# Residue replacements in a minibinder against flavodoxin

The target was a flavodoxin from Bacillales, one of a family of small electron carriers. Its site comprised an exposed hydrophobic patch on a helix, a neighbouring strand, and surrounding loop and helix residues.

Target sequence: MALMSYKKNIAIIYASITGNTKELAEIIESEFRKLSIYPVIYQANLFPIERLGTFDAVIVGTYTWGNGTLPREILPVYNGFETQDVSEVVTGVIGTGDSFYPHFCGAVDEFRDMLFVQSRLAATLKVELKPQMADLPRCKRFVESILRCVEKVKK

Starting binder sequence: DEERRRLRAELLALLKSPEFQRAKARAKREGRSVAEYALEIVRRSGRPELEPAALMFLKFLDDDVVVEE

Modelled complex:
Amino acid sequence: MALMSYKKNIAIIYASITGNTKELAEIIESEFRKLSIYPVIYQANLFPIERLGTFDAVIVGTYTWGNGTLPREILPVYNGFETQDVSEVVTGVIGTGDSFYPHFCGAVDEFRDMLFVQSRLAATLKVELKPQMADLPRCKRFVESILRCVEKVKK
Amino acid sequence: DEERRRLRAELLALLKSPEFQRAKARAKREGRSVAEYALEIVRRSGRPELEPAALMFLKFLDDDVVVEE
Repeated sequence: MALMSYKKNIAIIYASITGNTKELAEIIESEFRKLSIYPVIYQANLFPIERLGTFDAVIVGTYTWGNGTLPREILPVYNGFETQDVSEVVTGVIGTGDSFYPHFCGAVDEFRDMLFVQSRLAATLKVELKPQMADLPRCKRFVESILRCVEKVKK
Repeated sequence: DEERRRLRAELLALLKSPEFQRAKARAKREGRSVAEYALEIVRRSGRPELEPAALMFLKFLDDDVVVEE
């Protein structure tokens, strides 16, 4: 008998402007679904911030604005992680950017640093522009890293 | 857990120091791993309690996907 009480409560929260980050988030969702894990995907502006600490894992997807800074849409999620008790939440950061510019995926780095302190950061993933088939193995490893960390925390 | 957060916050404060920023700039010019310079700075700080957090964090500097913890 399957032990259905072992469900993992996972959120994917993204901000996207050209669709690249949304597509990456959807690929990550698909990789979870291949493992019979069903995350809930949210646009950042629709996510109930007060619920951050209720998830086993939260994956944040962001693009990079201007001088390598966080886009305004993701700031409430960032501030939520800074202010709530998320010390036992497993986290990951995914993002897209353009390597032509000097601060490639700088928003991922900023989230990474904060989440490393505030949470149980398991993985990061940076993809140039639109995700490609060549990125799929890294997406799979990202998901596996998240799940391994969730299992370790719950143990 | 509070201790883990504290040590990680202290590590990141150390790595934002002018010494680390100079090491980062040097590594970029030389095409070398920033993680190598960062680990040296942590080891020279005389704070051995920071080294486990440093080894963990520096994996994220060299790899896009890291299994933790």

All structures and binding effects were computed, so they are presumably reasonable estimates but not measurements.

The binder had 69 residues, and all higher numbers below belong to the target. Initially, Arg8 and Leu12 in binder helix 1 and Met56 and Phe57 in helix 4 covered target Asp113, Phe116 and Val117. Binder Phe60 and the C-terminal tail lay near the strand. Each trial modified the best design so far, called the parent.

## 1. Phe60 and Val67

The variant combining phenylalanine 60 to serine and valine 67 to glutamine was predicted to bind far worse than the parent. Phe60 had rested against target Arg112 and Leu121 through Thr124, and Val67 against Arg148. No reliable complex emerged, plausibly because serine could not fill the space left by the ring.

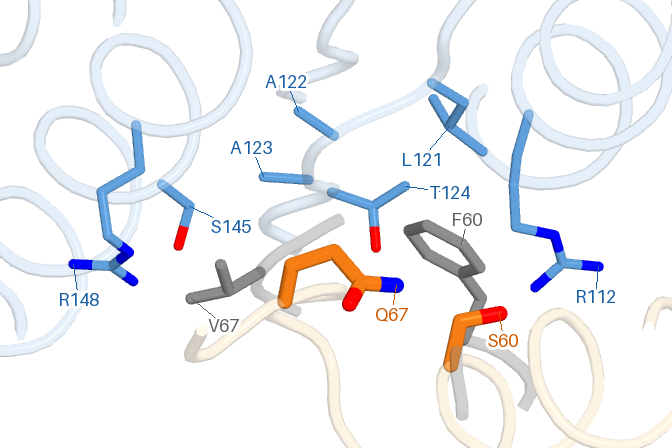
Phenylalanine 60 to serine and valine 67 to glutamine, with old side chains gray, new ones orange, and target residues, including Leu121 and Arg148, blue. Here and below, any dashes link polar atoms that lie close in one sampled model; the text counts only contacts that most of the models share.

## 2. Asp1, Leu11 and Ala53

The computed outcome of aspartate 1 to glutamine, leucine 11 to arginine and alanine 53 to leucine was a large loss of binding. Asp1 had formed a salt bridge with target Arg120, while the other two grazed Phe116. The variant could not be placed confidently, perhaps owing to added charge or bulk beside that ring.

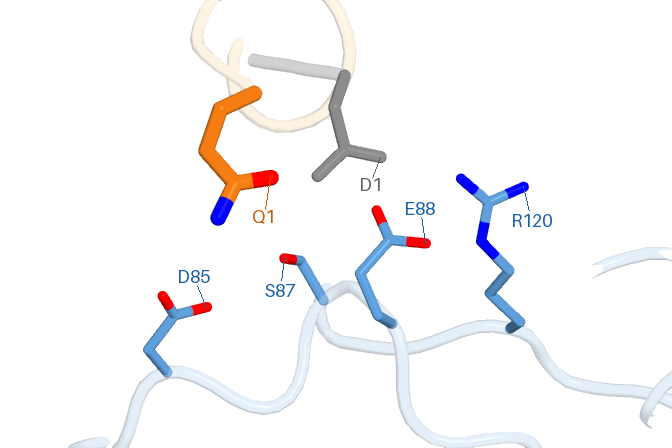
Aspartate 1 to glutamine near target Ser87, Glu88 and Arg120, with the variant overlaid on the parent's pose.

## 3. Ala9, Asp63 and Glu68

Modelling suggested that alanine 9 to isoleucine, aspartate 63 to threonine and glutamate 68 to tyrosine left affinity about where it was. The larger Ile9 and Tyr68 gained packing against target Val117 and Arg148, respectively. Losses elsewhere, including Asp1's salt bridge, may have offset this.

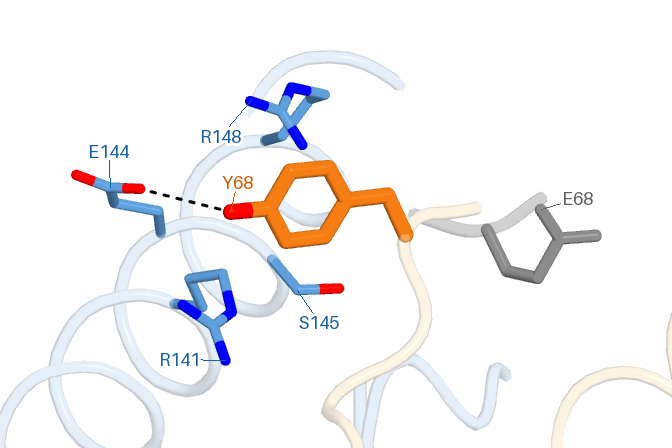
Glutamate 68 to tyrosine near target Arg148, with the parent overlaid on the new pose.

## 4. Arg8, Phe60 and Leu61

Predicted affinity after arginine 8 to glutamine, phenylalanine 60 to valine and leucine 61 to phenylalanine trailed the parent's by a wide margin. Arg8 had hydrogen-bonded to the backbone of target Phe116, and Leu61 had only brushed Arg112. The pose became uncertain, suggesting that a ring at 61 could not make up for shortening residues 8 and 60.

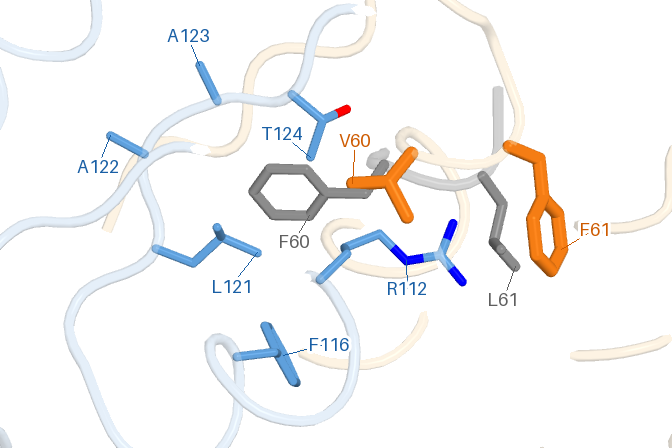
Phenylalanine 60 to valine and leucine 61 to phenylalanine near target Arg112 and Phe116.

## 5. Lys59 and Phe60

In brief, the prediction for lysine 59 to glutamate with phenylalanine 60 to arginine was far worse. No dependable pose remained. Lys59 had lacked a steady target contact, so the likelier cause was placing a charge on the largely nonpolar surface beneath Phe60.

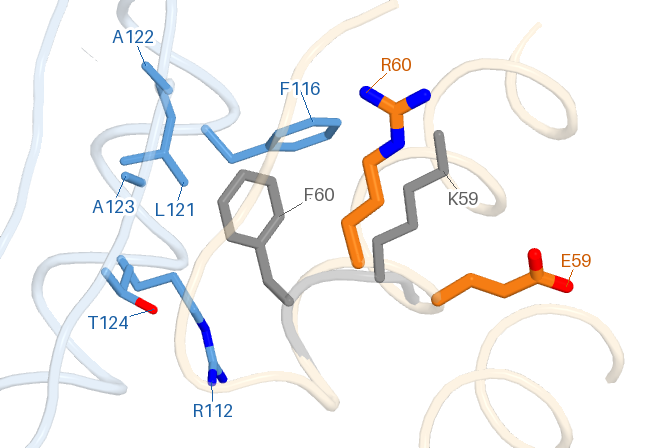
Phenylalanine 60 to arginine and lysine 59 to glutamate, with target Arg112 and Leu121.

## 6. Lys24 and Ala53

Replacing lysine 24 to alanine and alanine 53 to histidine made the modelled binding better, and both replacements were carried forward. Position 24, in helix 2, stayed off the interface, and His53 grazed target Phe116 as alanine had. A new salt bridge between binder Lys16 and target Asp113 suggested an indirect benefit.

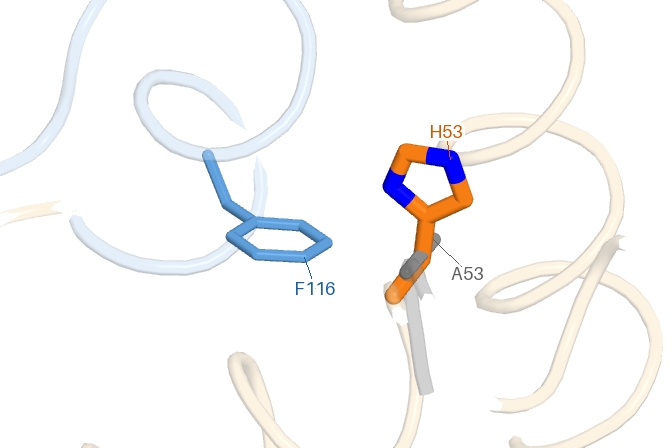
Alanine 53 to histidine beside target Phe116.

## 7. Arg4 and Phe57

Next to the new parent, the variant with arginine 4 to glutamate and phenylalanine 57 to serine was expected to bind far worse. Arg4 had hydrogen-bonded to the backbone of target Ser87, and Phe57 had covered Asp113 and Phe116. Removing both a hydrogen-bond donor and a ring may explain why no convincing complex formed.

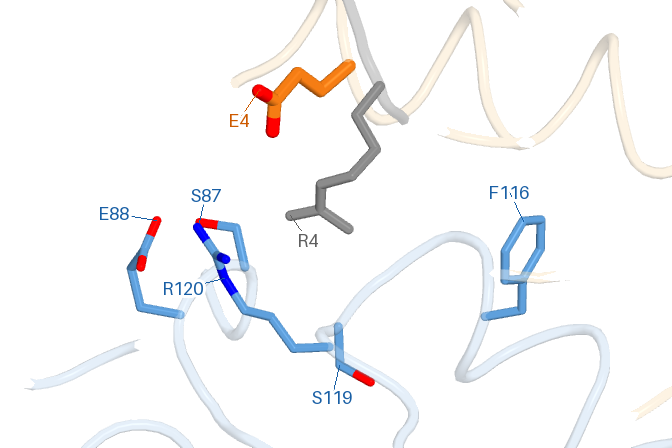
Arginine 4 to glutamate near target Ser87, Glu88 and Arg120.

## 8. Phe60 and Glu69

The outcome of phenylalanine 60 to methionine and glutamate 69 to leucine was a predicted loss of binding. Of the ring's target partners, methionine kept only Leu121, suggesting that a flexible chain could not match a broad, flat one. A new backbone hydrogen bond from Leu69 to target Lys152 apparently did not compensate.

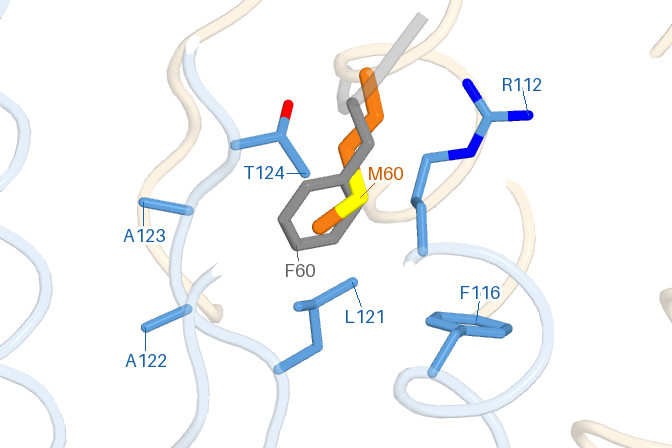
Phenylalanine 60 to methionine beside target Leu121 through Thr124.

## 9. Asp1 and Leu12

Modelling indicated that aspartate 1 to tyrosine and leucine 12 to glycine left affinity far lower than before. Tyr1 scarcely reached target Glu88, while Gly12 lost leucine's packing against Asp113 and Val117. Glycine probably left a gap and may also have loosened helix 1.

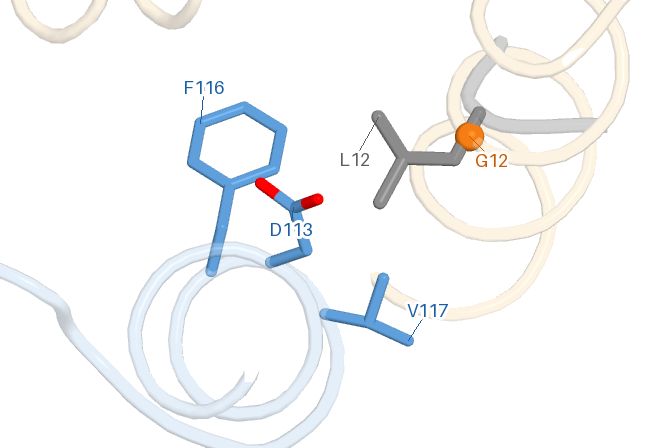
Leucine 12 to glycine opposite target Asp113, Phe116 and Val117.

## 10. Ala9 and His53

The computed affinity conferred by alanine 9 to isoleucine and histidine 53 to phenylalanine fell far below the parent's. Ile9 again met target Val117, and Phe53, like histidine, only skimmed Phe116, so the contacts did not explain the loss. The tolerance of Ile9 in trial 3 pointed tentatively to position 53.

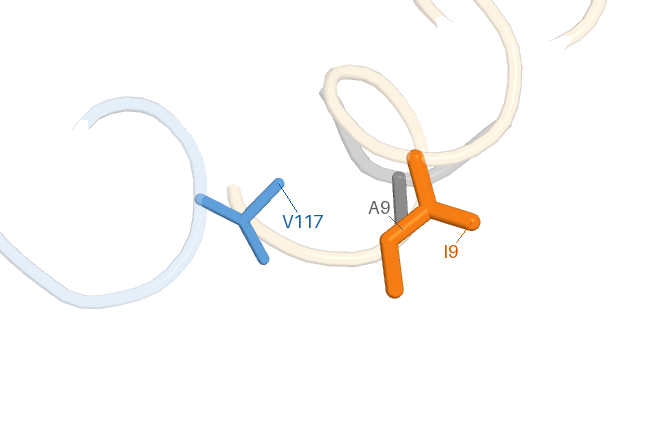
Alanine 9 to isoleucine beside target Val117.

## 11. Arg8 and Leu61

In a word, the prediction for arginine 8 to leucine with leucine 61 to glutamine was worse. Leu8 preserved packing against target Phe116 and Val117, but its side chain could not donate the hydrogen bond, a likely cost. Binder Arg4 also lost its bond to Ser87, while position 61 remained marginal.

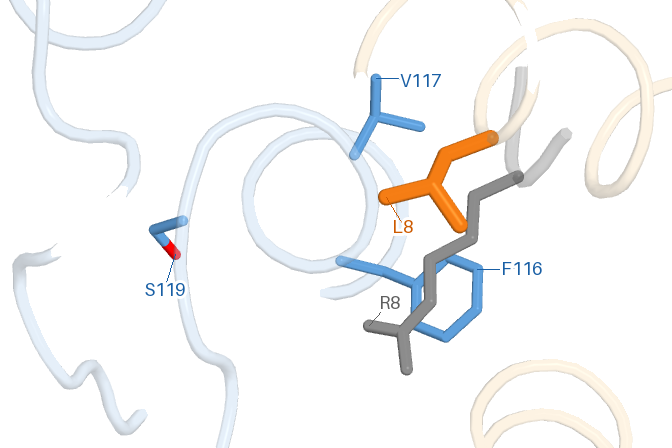
Arginine 8 to leucine near target Phe116 and Val117.

## 12. Arg8, Val67 and Glu68

Together, arginine 8 to isoleucine, valine 67 to aspartate and glutamate 68 to isoleucine made predicted binding far worse. The binder had no well-defined placement. Losing Arg8's hydrogen bond may have contributed, as may disturbing the tail, where Val67 had lain against target Ser145 and Arg148.

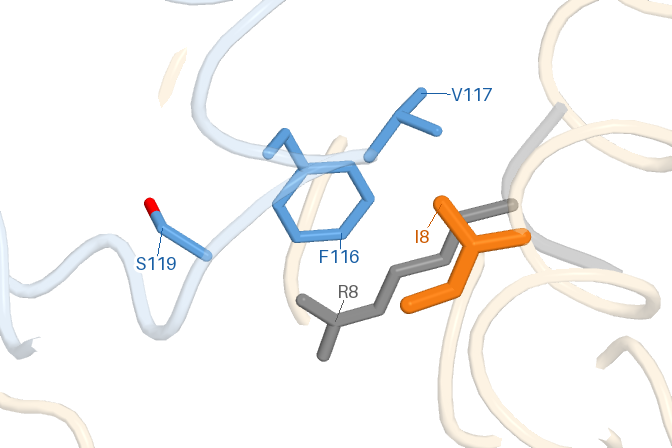
Arginine 8 to isoleucine near target Phe116 and Val117.

## 13. Phe57 and Val65

The variant with phenylalanine 57 to valine and valine 65 to glutamate was predicted to bind about as well as the parent, which was retained. Val57 kept target Phe116 but lost Asp113. Previously peripheral, position 65 gained a backbone hydrogen bond with Thr124 and a salt bridge with Arg138, possibly balancing reduced packing by helix 4.

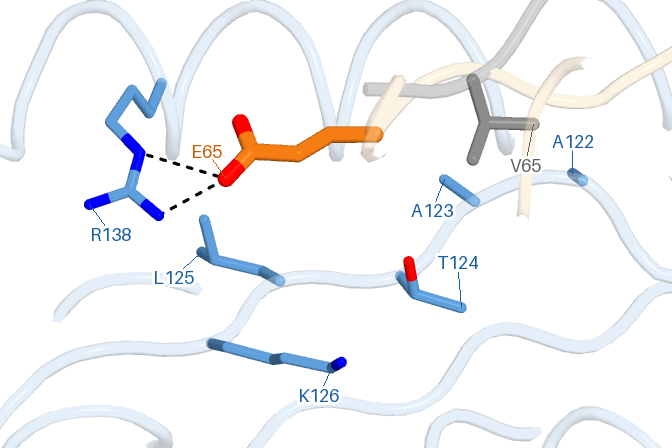
Valine 65 to glutamate near target Thr124 and Arg138.

## 14. Arg8 and Phe60

The modelled outcome of arginine 8 to leucine and phenylalanine 60 to tryptophan was a large loss of binding. No trustworthy pose was found. Because Leu8 had still allowed one in trial 11, tryptophan may have been too bulky for Phe60's place beside target Leu121.

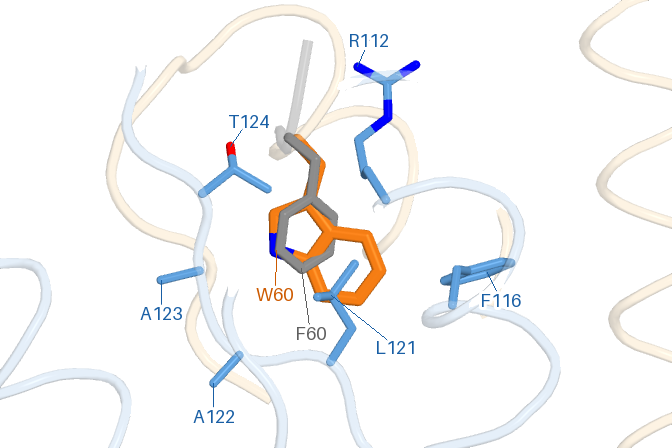
Phenylalanine 60 to tryptophan near target Arg112, Phe116 and Leu121.

## 15. Asp1, Val67 and Glu68

Modelling suggested that aspartate 1 to serine, valine 67 to serine and glutamate 68 to glycine raised affinity, and all three were kept. Ser1 hydrogen-bonded to target Ser87 and removed a negative charge near Glu88, which now paired with binder Arg4. The new tail residues made only glancing contact, so relief of repulsion was a plausible explanation.

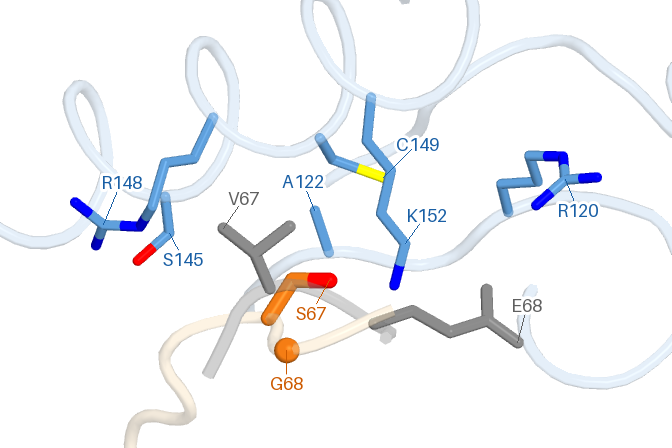
Valine 67 to serine and glutamate 68 to glycine near target Ser145, Arg148 and Lys152.

## 16. Glu36 and Leu58

The predicted affinity conferred by glutamate 36 to proline and leucine 58 to alanine exceeded the parent's, and both were carried forward. Neither position, in helices 3 and 4 respectively, steadily touched the target before or after. The contacts did not explain the gain, and Lys16 even lost its salt bridge to target Asp113.

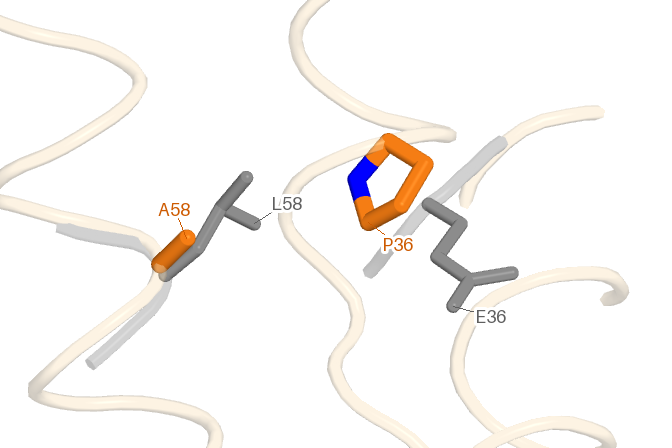
Glutamate 36 to proline and leucine 58 to alanine, with no target residue close enough to draw.

## 17. Arg8, Phe57 and Leu61

In short, the prediction for arginine 8 to valine, phenylalanine 57 to methionine and leucine 61 to glutamine was far worse. Val8 retained packing but lost the hydrogen bond to target Phe116, Met57 lost contact with Asp113, and Gln61 stayed peripheral. Valine's low helix propensity may have added to the cost.

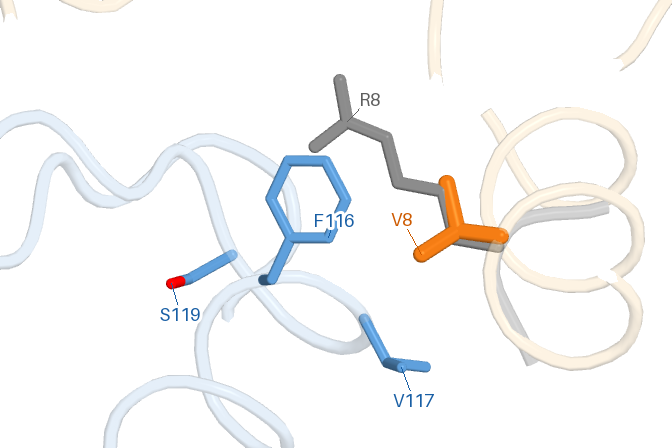
Arginine 8 to valine near target Phe116 and Val117.

## 18. Arg5 and Phe57

Arginine 5 to lysine and phenylalanine 57 to tyrosine made no real difference to predicted binding, and the parent was retained. Both conservative replacements preserved packing, Lys5 against target Val117 and Gln118, and Tyr57 against Asp113 and Phe116. Tyrosine added a hydrogen bond to Asp113 without evident benefit.

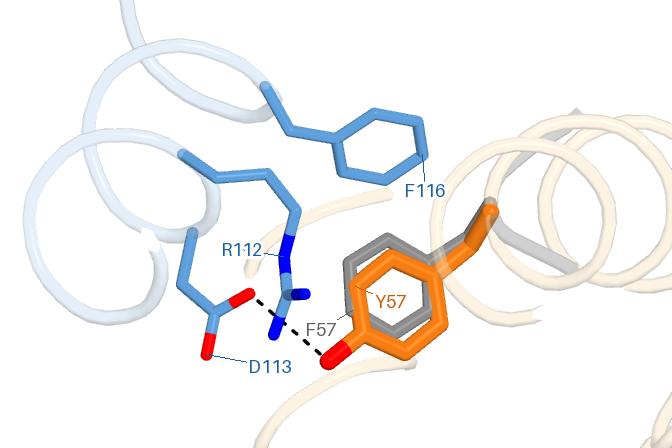
Phenylalanine 57 to tyrosine near target Asp113 and Phe116.

## The best design and what the predictions favored

The best design arose in trial 16 and was predicted to bind far better than the starting binder. It carried Ser1, Ala24, Pro36, His53, Ala58, Ser67 and Gly68, all outside the central contacts.

Final binder sequence: SEERRRLRAELLALLKSPEFQRAAARAKREGRSVAPYALEIVRRSGRPELEPHALMFAKFLDDDVVSGE

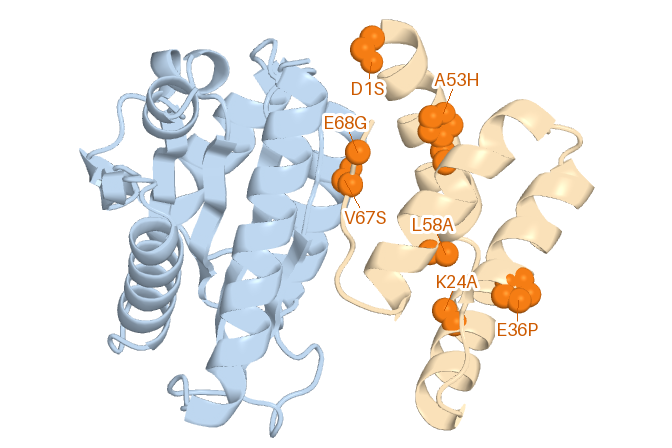
The final complex, with the target pale blue, the binder pale orange, and side chains differing from the start as orange spheres.

The predictions favored hydrophobic coverage of target Phe116, Val117 and Leu121 by binder Leu12, Met56, Phe57 and Phe60. Alongside these, Arg4 and Arg8 hydrogen-bonded to the target backbone, and Arg5 lay against Val117 and Gln118. Because replacements always came in groups, individual preferences remained inferences. Position 60 appeared to need phenylalanine's size and shape, and position 8 arginine's combination of packing and hydrogen bonding. Position 57 accepted tyrosine or, alongside Glu65, valine, and position 5 accepted lysine.

The predictions disfavored every variant that replaced Arg8 or Phe60, as well as those with glycine at 12, leucine or phenylalanine at 53, or glutamate at 4 with serine at 57. They favored an intact core with no acidic binder residue beside target Glu88.